The target is a FeoA family protein from the Terrabacteria group.

Target sequence: MEASAKPLAISLYNMRPGEKGIVAYFNTKDEAIIKKLMAMGVIPGLPIVLEQRFPSFIIKVGRTRAAIDQDIAKTIYVRLTTGK

Starting nanobody, numbered sequentially along the chain: QVQLVESGGGLVQPGGSLRLSCAASGSGFIIISSGWYRQAPGKQRELVAHIRAGGDIKYADSVKGRFTISRDNAKNTVYLQMNSLKPEDTAVYYCNENYLYFEDGPPGGWRAYMSWGQGTQVTVSS

Folding the sequences together gives this model.
């Protein structure tokens, strides 16, 4: 049985500063959070970088930097591109 | 699952107008973006117009000023108003929807999917 590539996705909340990857999915039932994320340019399939965790989470999506709180960070799952 | 149904195609004289519609059916999805593509016989499918959920719009150069894309979010329907039609606009037009759908599998979450319509024929006959 050939395993298809199933890259591990981790919560953005658990990423380290400087790590980057591709947004995989959102783990929340709150559609208002989903719409906010899409409005910020955080969309599955697109690149994302975690630049800072403290004092707040700073992400880079495309050419834009945005601050998000930890509850939002927990909802974003990322397939890291530096791990494989 | 999202199913797409295009309508509004047909035969029209050069200079005429048509309005294409693409209705997305189903539940439990959130639209990311919608687009219209076209394919003439023997050619590759090409982008005609694209609209993001946030409102950003892009057109192919060949249709700018003549075609207008819009979306009715309440009806989950995207439209293509085609004015000043030319014979080179003759093609099968396909709608394309990018959307989030919630999967219950482990782990559960909203993932991105893409669907295509079956196509609607537009013929501009001189």
């Amino acid at each position: 049985m050939e395993a298809s590539a199933k890259p591990l996705a981790i919560s953005l909340y658990n990423m380290r500063p400087g790590e980057k990857g591709i947004v995989a999915y959102f783990n929340t039932k709150d559609e208002a959070i989903i719409k906010k994320l899409m409005a910020m340019g955080v969309i599955p399939g697109l690149p994302i970088v975690l630049e800072q965790r403290f004092p707040s989470f700073i992400i880079k999506v495309g050419r834009t930097r945005a601050a998000i709180d930890q509850d939002i960070a927990k909802t974003i799952y990322v397939r890291l591109t530096t791990g494989k | 699952q999202v199913q797409l149904v295009e309508s509004g195609g047909g035969l029209v004289q050069p200079g005429g107008s048509l309005r294409l519609s693409c209705a997305a059916s189903g539940s439990g999805f959130i639209i990311i973006s919608s687009g219209w593509y076209r394919q003439a016989p023997g050619k590759q499918r090409e982008l005609v117009a694209h609209i993001r959920a946030g409102g950003d719009i892009k057109y192919a150069d060949s249709v700018k000023g003549r075609f207008t894309i819009s979306r009715d979010n309440a009806k989950n329907t995207v439209y293509l108003q085609m004015n000043s039609l030319k014979p080179e606009d003759t093609a099968v037009y396909y709608c394309n929807e990018n959307y989030l759908y919630f999967e219950d599998g482990p782990p559960g979450g909203w993932r991105a999917y893409m669907s295509w319509g079956q196509g609607t024929q537009v013929t501009v006959s001189s």

Every structure here is predicted, and every verdict on binding is computed from those structures rather than measured.

## Round 1: N98L+R111A

Both substitutions fall in the binder's CDR3 loop, where Asn98 has no consistent target contact and Arg111 rests against the target's Tyr25. The variant underperforms the starting design by a wide margin in silico, so the start remains the baseline. No reliable binding mode emerges. Losing arginine's long side chain may matter, but the two effects cannot be separated.

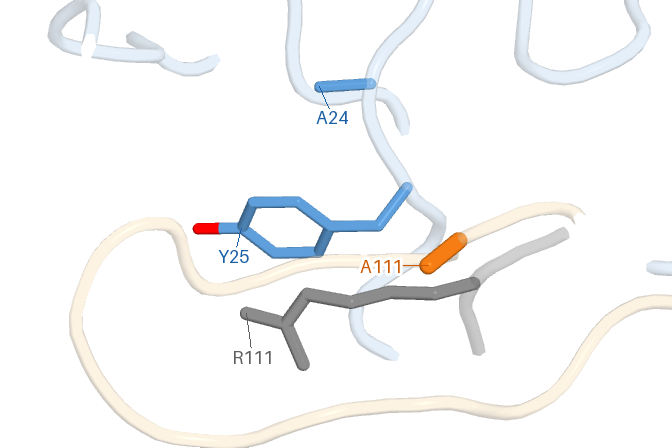
R111A near target Ala24 and Tyr25, overlaid on the baseline pose, with the old side chain gray, the new one orange and target residues blue. Each close-up shows one of several predicted models, with close polar atoms joined by dashes; the text goes by what most predictions agree on, which may be fewer bonds.

## Round 2: I31Y

The binder's Ile31, in CDR1, only grazes the target's Met38. With tyrosine here, the design underperforms in silico and is set aside. Its placement on the target becomes uncertain, and so marginal an original contact offers little explanation.

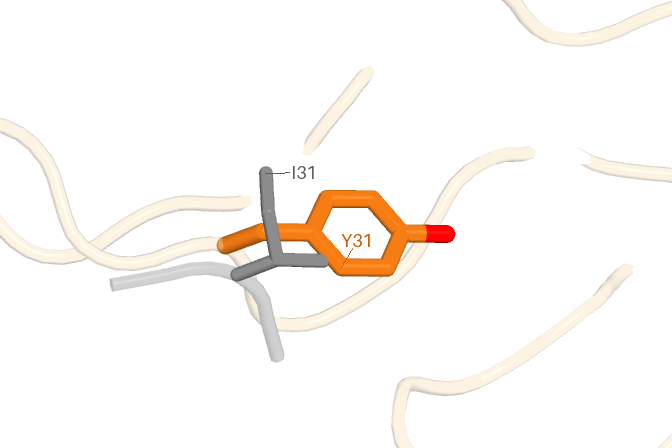
I31Y, with no target residue close enough to draw.

## Round 3: R111L

This time the binder's Arg111, which leans on target Tyr25, changes alone. Leucine underperforms in silico, and the baseline stands. The complex has no dependable pose. Since neither alanine nor leucine has helped, arginine's reach or polarity may contribute something that a nonpolar side chain lacks.

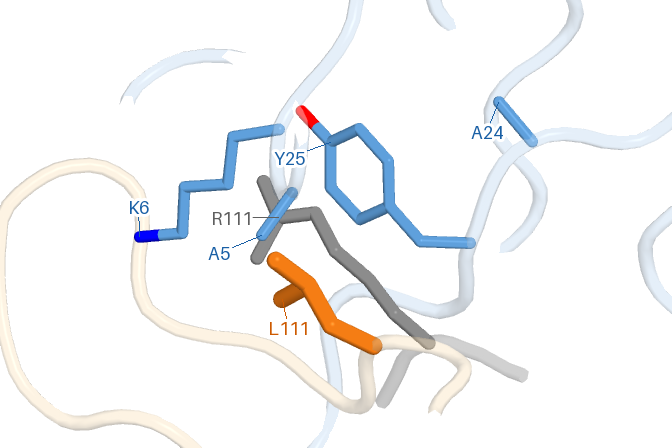
R111L with target Ala5, Lys6, Ala24 and Tyr25.

## Round 4: I30V+A112I

The binder's Ile30 lies against Glu31, Ile34 and Met38 on a target helix, while its Ala112 touches Pro44 in a target loop. In silico, the pair underperforms and is dropped. The docking is unresolved. Valine could cover less of the helix, or isoleucine could fit awkwardly at Pro44.

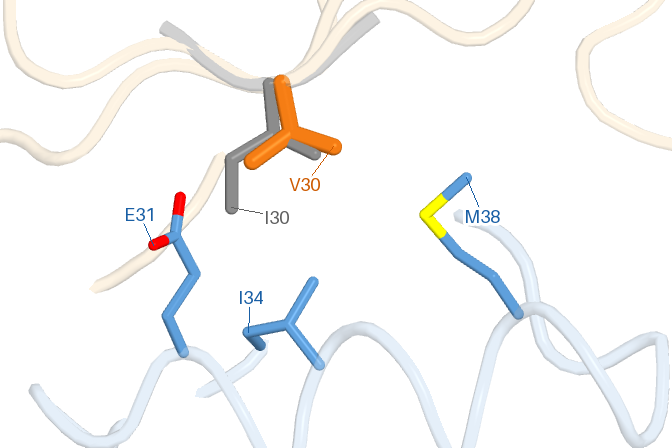
I30V with target Glu31, Ile34 and Met38.

## Round 5: L100I

Leu100 in the binder's CDR3 nestles against the target's Phe26 and Pro44. Its isomer underperforms heavily in silico, leaving the baseline unchanged. No trustworthy pose is found. Isoleucine is similarly hydrophobic but branches closer to the backbone, which suggests that this position depends on exact shape.

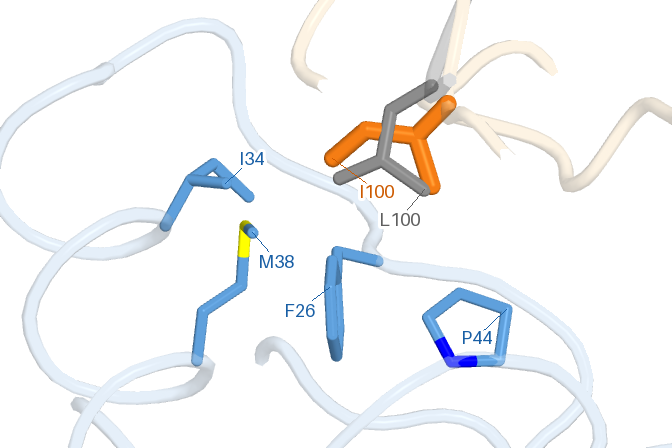
L100I with target Phe26, Ile34, Met38 and Pro44.

## Round 6: A112L

The binder's Ala112, in contact with target Pro44, now changes by itself. The leucine variant underperforms in silico and is discarded. Again the binding mode is unsettled. Together with the earlier isoleucine variant, this hints that branched hydrophobic side chains are a poor match here.

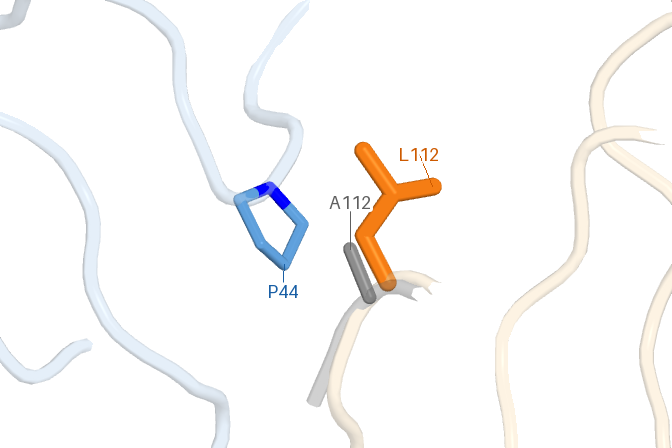
A112L beside target Pro44.

## Round 7: I30Y

The binder's Ile30 covers the helix face formed by target Glu31, Ile34 and Met38. Tyrosine outperforms it in silico, giving a new baseline. Tyr30 keeps those contacts and adds a hydrogen bond to Glu31. It probably suits this mixed surface because its ring can lie on nonpolar atoms while its hydroxyl can pair with an acidic group.

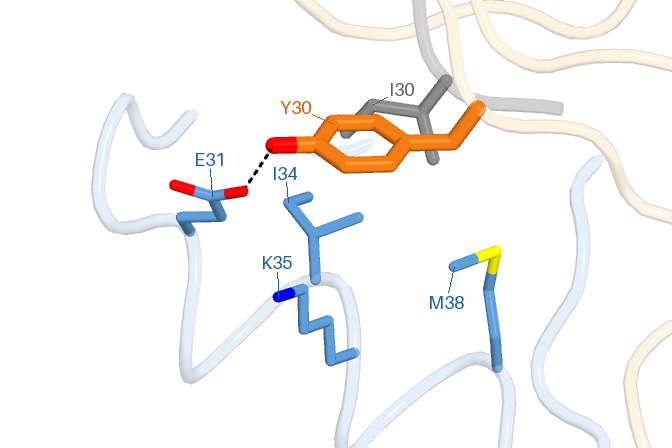
I30Y with target Glu31, Ile34, Lys35 and Met38.

## Round 8: G109I

Gly109 in the binder's CDR3 only brushes Tyr25 and Phe26 on a target strand. The isoleucine variant outperforms the baseline in silico and replaces it.

Ile109 now sits against Tyr25, and other contacts rearrange. The binder's Pro107 and Arg111 leave Tyr25, with Pro107 meeting target Asn27 instead. Binder Asp104 forms a salt bridge with target Lys29, and binder Tyr30 reaches target Lys35. The gain may come from both the new hydrophobic contact and a less flexible loop.

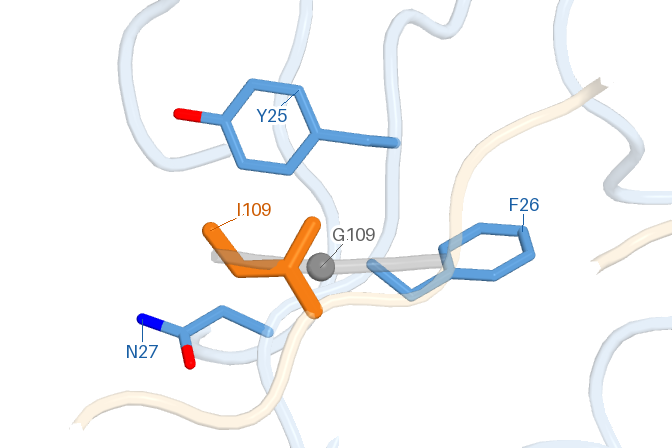
G109I with target Tyr25, Phe26 and Asn27.

## Round 9: G108A+A112R

The binder's Gly108 makes a backbone-to-backbone hydrogen bond with target Thr28, and its Ala112 touches target Pro44. Together the substitutions outperform the baseline in silico, and both carry forward.

Ala108 preserves the backbone bond and adds contact with target Lys29. Arg112 still lies against Pro44 and also hydrogen-bonds to its backbone, which leucine and isoleucine side chains cannot do. These additions plausibly outweigh the loss of the Asp104 salt bridge and of Pro107's packing on Asn27, though neither substitution can claim the credit alone.

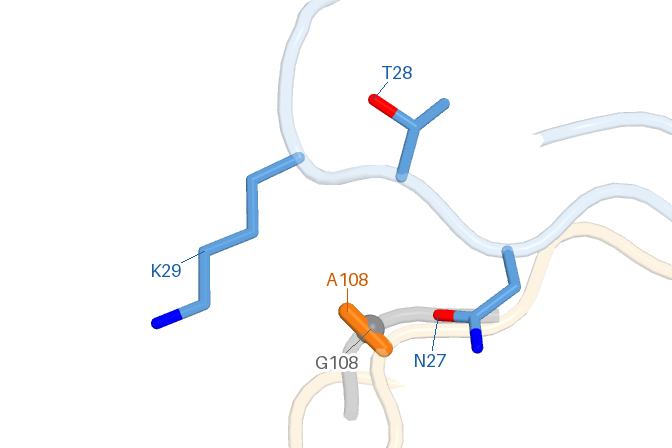
G108A with target Asn27, Thr28 and Lys29.

## Round 10: I109Y

The binder's Ile109 rests on target Tyr25. A tyrosine in its place underperforms sharply in silico, so isoleucine stays. Tyr109 still contacts Tyr25, but the neighboring Ala108 loses its backbone hydrogen bond to target Thr28. The ring may be accommodated at the cost of the loop's alignment.

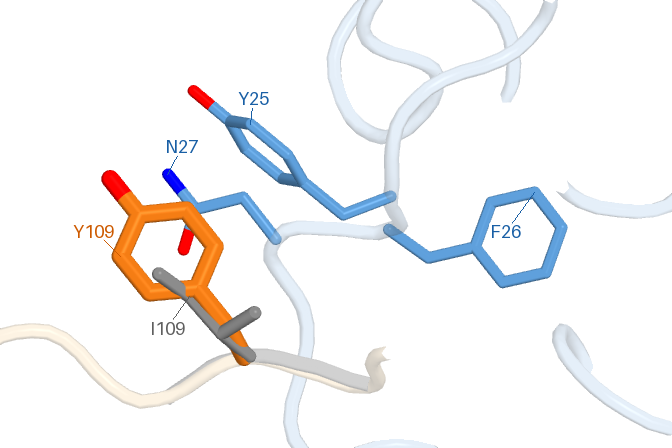
I109Y with target Tyr25, Phe26 and Asn27.

## Round 11: L100E

In the current baseline, binder Leu100 touches target Phe26, Met38 and Pro44. Glutamate underperforms by a large margin in silico and is rejected. The prediction settles on no reliable pose. Burying a charge among nonpolar residues is probably costly, and glutamate, like isoleucine, does not reproduce leucine's shape.

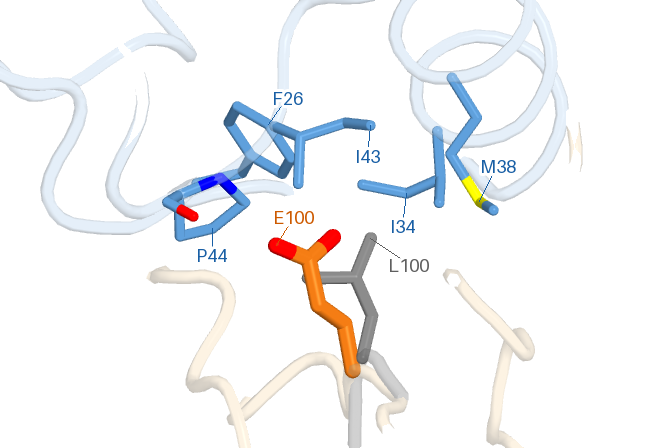
L100E overlaid on the baseline pose, with target Phe26, Ile34, Met38, Ile43 and Pro44.

## Round 12: I32P

Ile32 in the binder's CDR1 makes a hydrophobic contact with target Ile43. In silico, proline underperforms severely, and the baseline holds. The binder's placement becomes uncertain. Proline has less reach, restricts the backbone and lacks an amide hydrogen, so it may disturb both the contact and the loop.

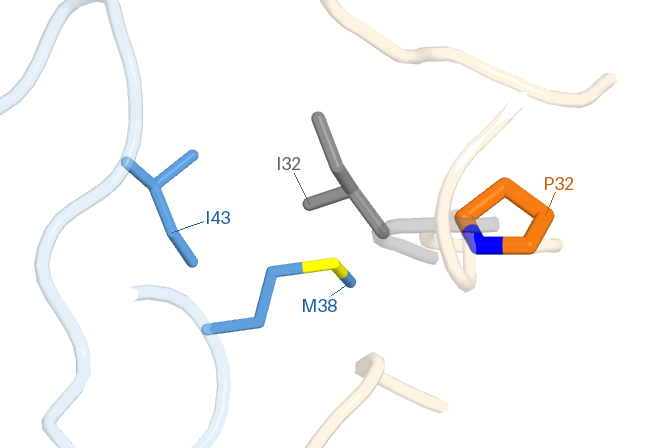
I32P overlaid on the baseline pose, with target Met38 and Ile43.

## Round 13: D104F

Asp104 in the binder's CDR3 now sits at the fringe of the interface, just within reach of target Lys29. The phenylalanine variant greatly underperforms in silico and is not kept. It yields no convincing pose. Aspartate might support the loop's shape or attract the lysine without a steady salt bridge.

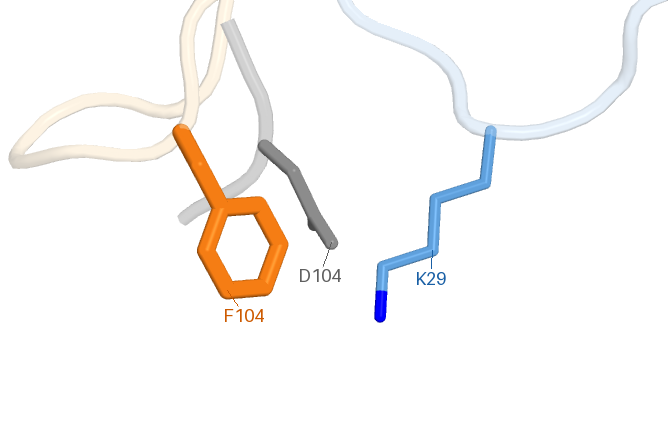
D104F overlaid on the baseline pose, near target Lys29.

## Round 14: P107V+I109L

The binder's Pro107 skims target Asn27, and its Ile109 lies on target Tyr25. This combination underperforms badly in silico, so neither substitution is retained. Val107 still only skims Asn27, while Leu109 touches both Tyr25 and Asn27. The contacts do not explain the decline, although either change could alter the loop's preferred conformation.

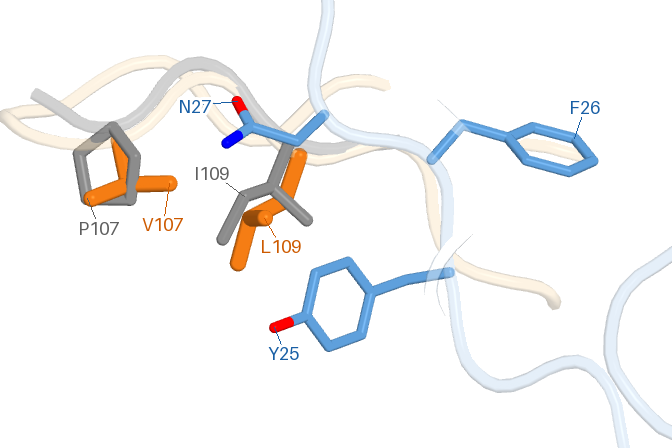
P107V+I109L with target Tyr25, Phe26 and Asn27.

## Round 15: A53L

Ala53 lies in the binder's CDR2 and has no consistent contact with the target. With leucine, the design outperforms the baseline in silico and takes its place. Leu53 reaches target Met38, which binder Tyr30 and Leu100 already touch. The longer side chain probably buries more of this methionine, extending an existing hydrophobic patch.

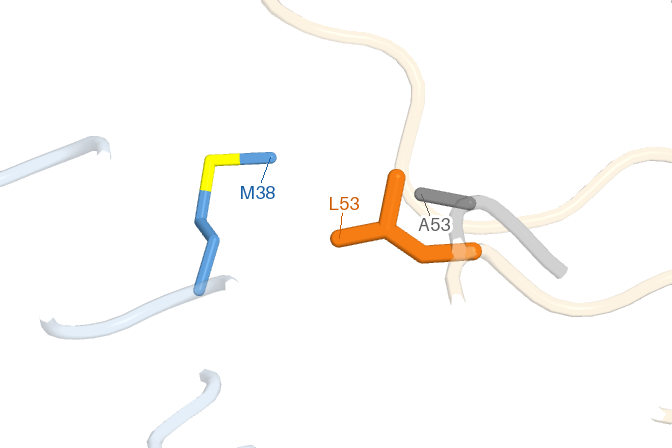
A53L beside target Met38.

## Round 16: I109M

The substitution replaces binder Ile109, the partner of target Tyr25. Methionine underperforms markedly in silico, and isoleucine remains. No dependable binding mode is predicted. Glycine, tyrosine, methionine and leucine (the last in a pair) all lack isoleucine's branch next to the backbone, which may help hold this part of CDR3 in position.

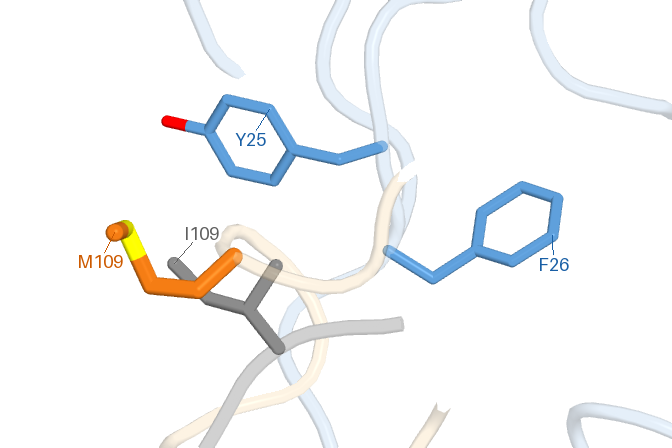
I109M overlaid on the baseline pose, with target Tyr25 and Phe26.

## Round 17: D104S

The binder's Asp104 still has only a glancing contact with target Lys29. Serine underperforms by a wide margin in silico and is dropped. Ser104 has no consistent target contact, and binder Tyr30 loses touch with target Ile34. Since both a small polar residue and a large aromatic one fare poorly, aspartate's charge or particular geometry probably matters.

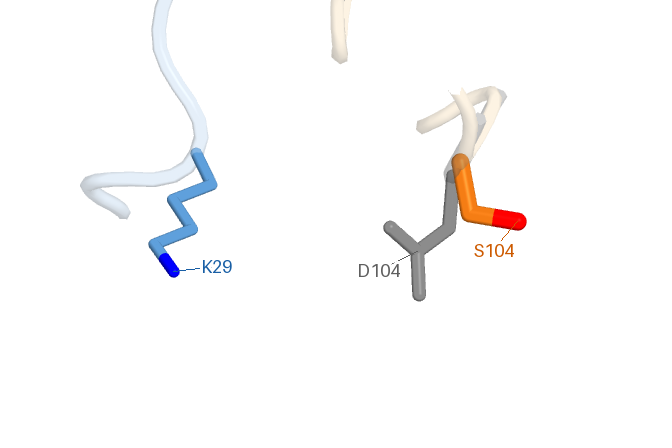
D104S near target Lys29.

## Round 18: E103L

Glu103 in the binder's CDR3 makes no steady contact with the target. The leucine variant underperforms in silico, and the baseline is kept. Leu103 does not engage the target either. Binder Arg111 no longer lies near the like-charged target Arg79, which would ordinarily help, so the contacts leave this result unexplained.

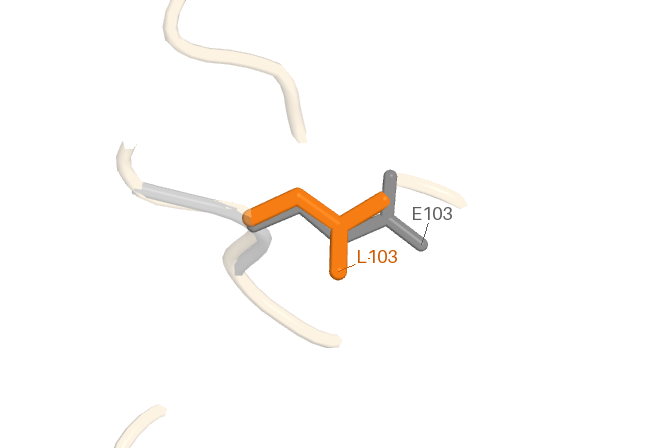
E103L, with no target residue close enough to draw.

## Round 19: I31S+W110T

The binder's Ile31 grazes target Met38. Its Trp110 spreads across target Phe26, Thr28, Glu31 and Ile34, and hydrogen-bonds to the backbones of Phe26 and Thr28. In silico, the pair underperforms heavily, and neither substitution is kept.

Ser31 still grazes Met38. Thr110 keeps the hydrogen bonds but no longer packs against Thr28 or Glu31, and binder Tyr30 loses its hydrogen bond to Glu31. Losing the broad indole ring is a plausible cause, but Ser31 may contribute too.

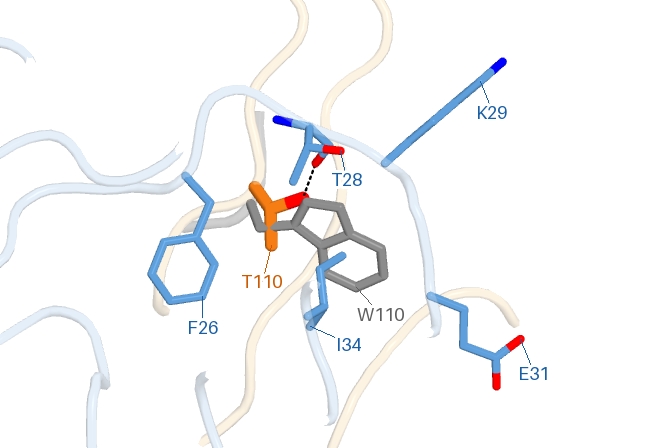
W110T with target Phe26, Thr28, Lys29, Glu31 and Ile34.

## The resulting design

The best design is the baseline from round 15, carrying I30Y+A53L+G108A+G109I+A112R. It far outperforms the starting nanobody in silico, and its interface is predicted with confidence.

Final sequence: QVQLVESGGGLVQPGGSLRLSCAASGSGFYIISSGWYRQAPGKQRELVAHIRLGGDIKYADSVKGRFTISRDNAKNTVYLQMNSLKPEDTAVYYCNENYLYFEDGPPAIWRRYMSWGQGTQVTVSS

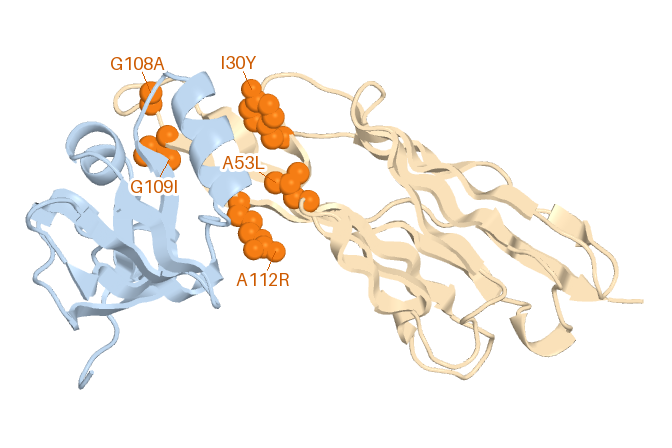
The final complex, with the target pale blue, the binder pale orange and side chains that differ from the start shown as orange spheres.

## What this target wants from a binder

The predictions favor well-fitted hydrophobic side chains over the target's Phe26, Ile34, Met38, Ile43 and Pro44. On the binder, that means leucine at 100, isoleucine at 32 and leucine at 53. Tyrosine at 30 both covers the target helix and hydrogen-bonds to its Glu31.

Along the target's Tyr25 to Lys29, they favor a CDR3 that pairs with the backbone, using Ala108 and the broad Trp110, with Ile109 against Tyr25. Binder Arg112 offers a hydrogen bond to the backbone of target Pro44. The evidence for positions 108, 110 and Arg112 comes from paired substitutions, so their individual contributions are less certain.

The predictions disfavor a charge or altered branching at binder position 100, proline at 32, tyrosine at 31, tyrosine or methionine at 109, and leucine at 111 or 112. They also favor keeping Glu103 and Asp104, even though these residues have little or no contact with the target.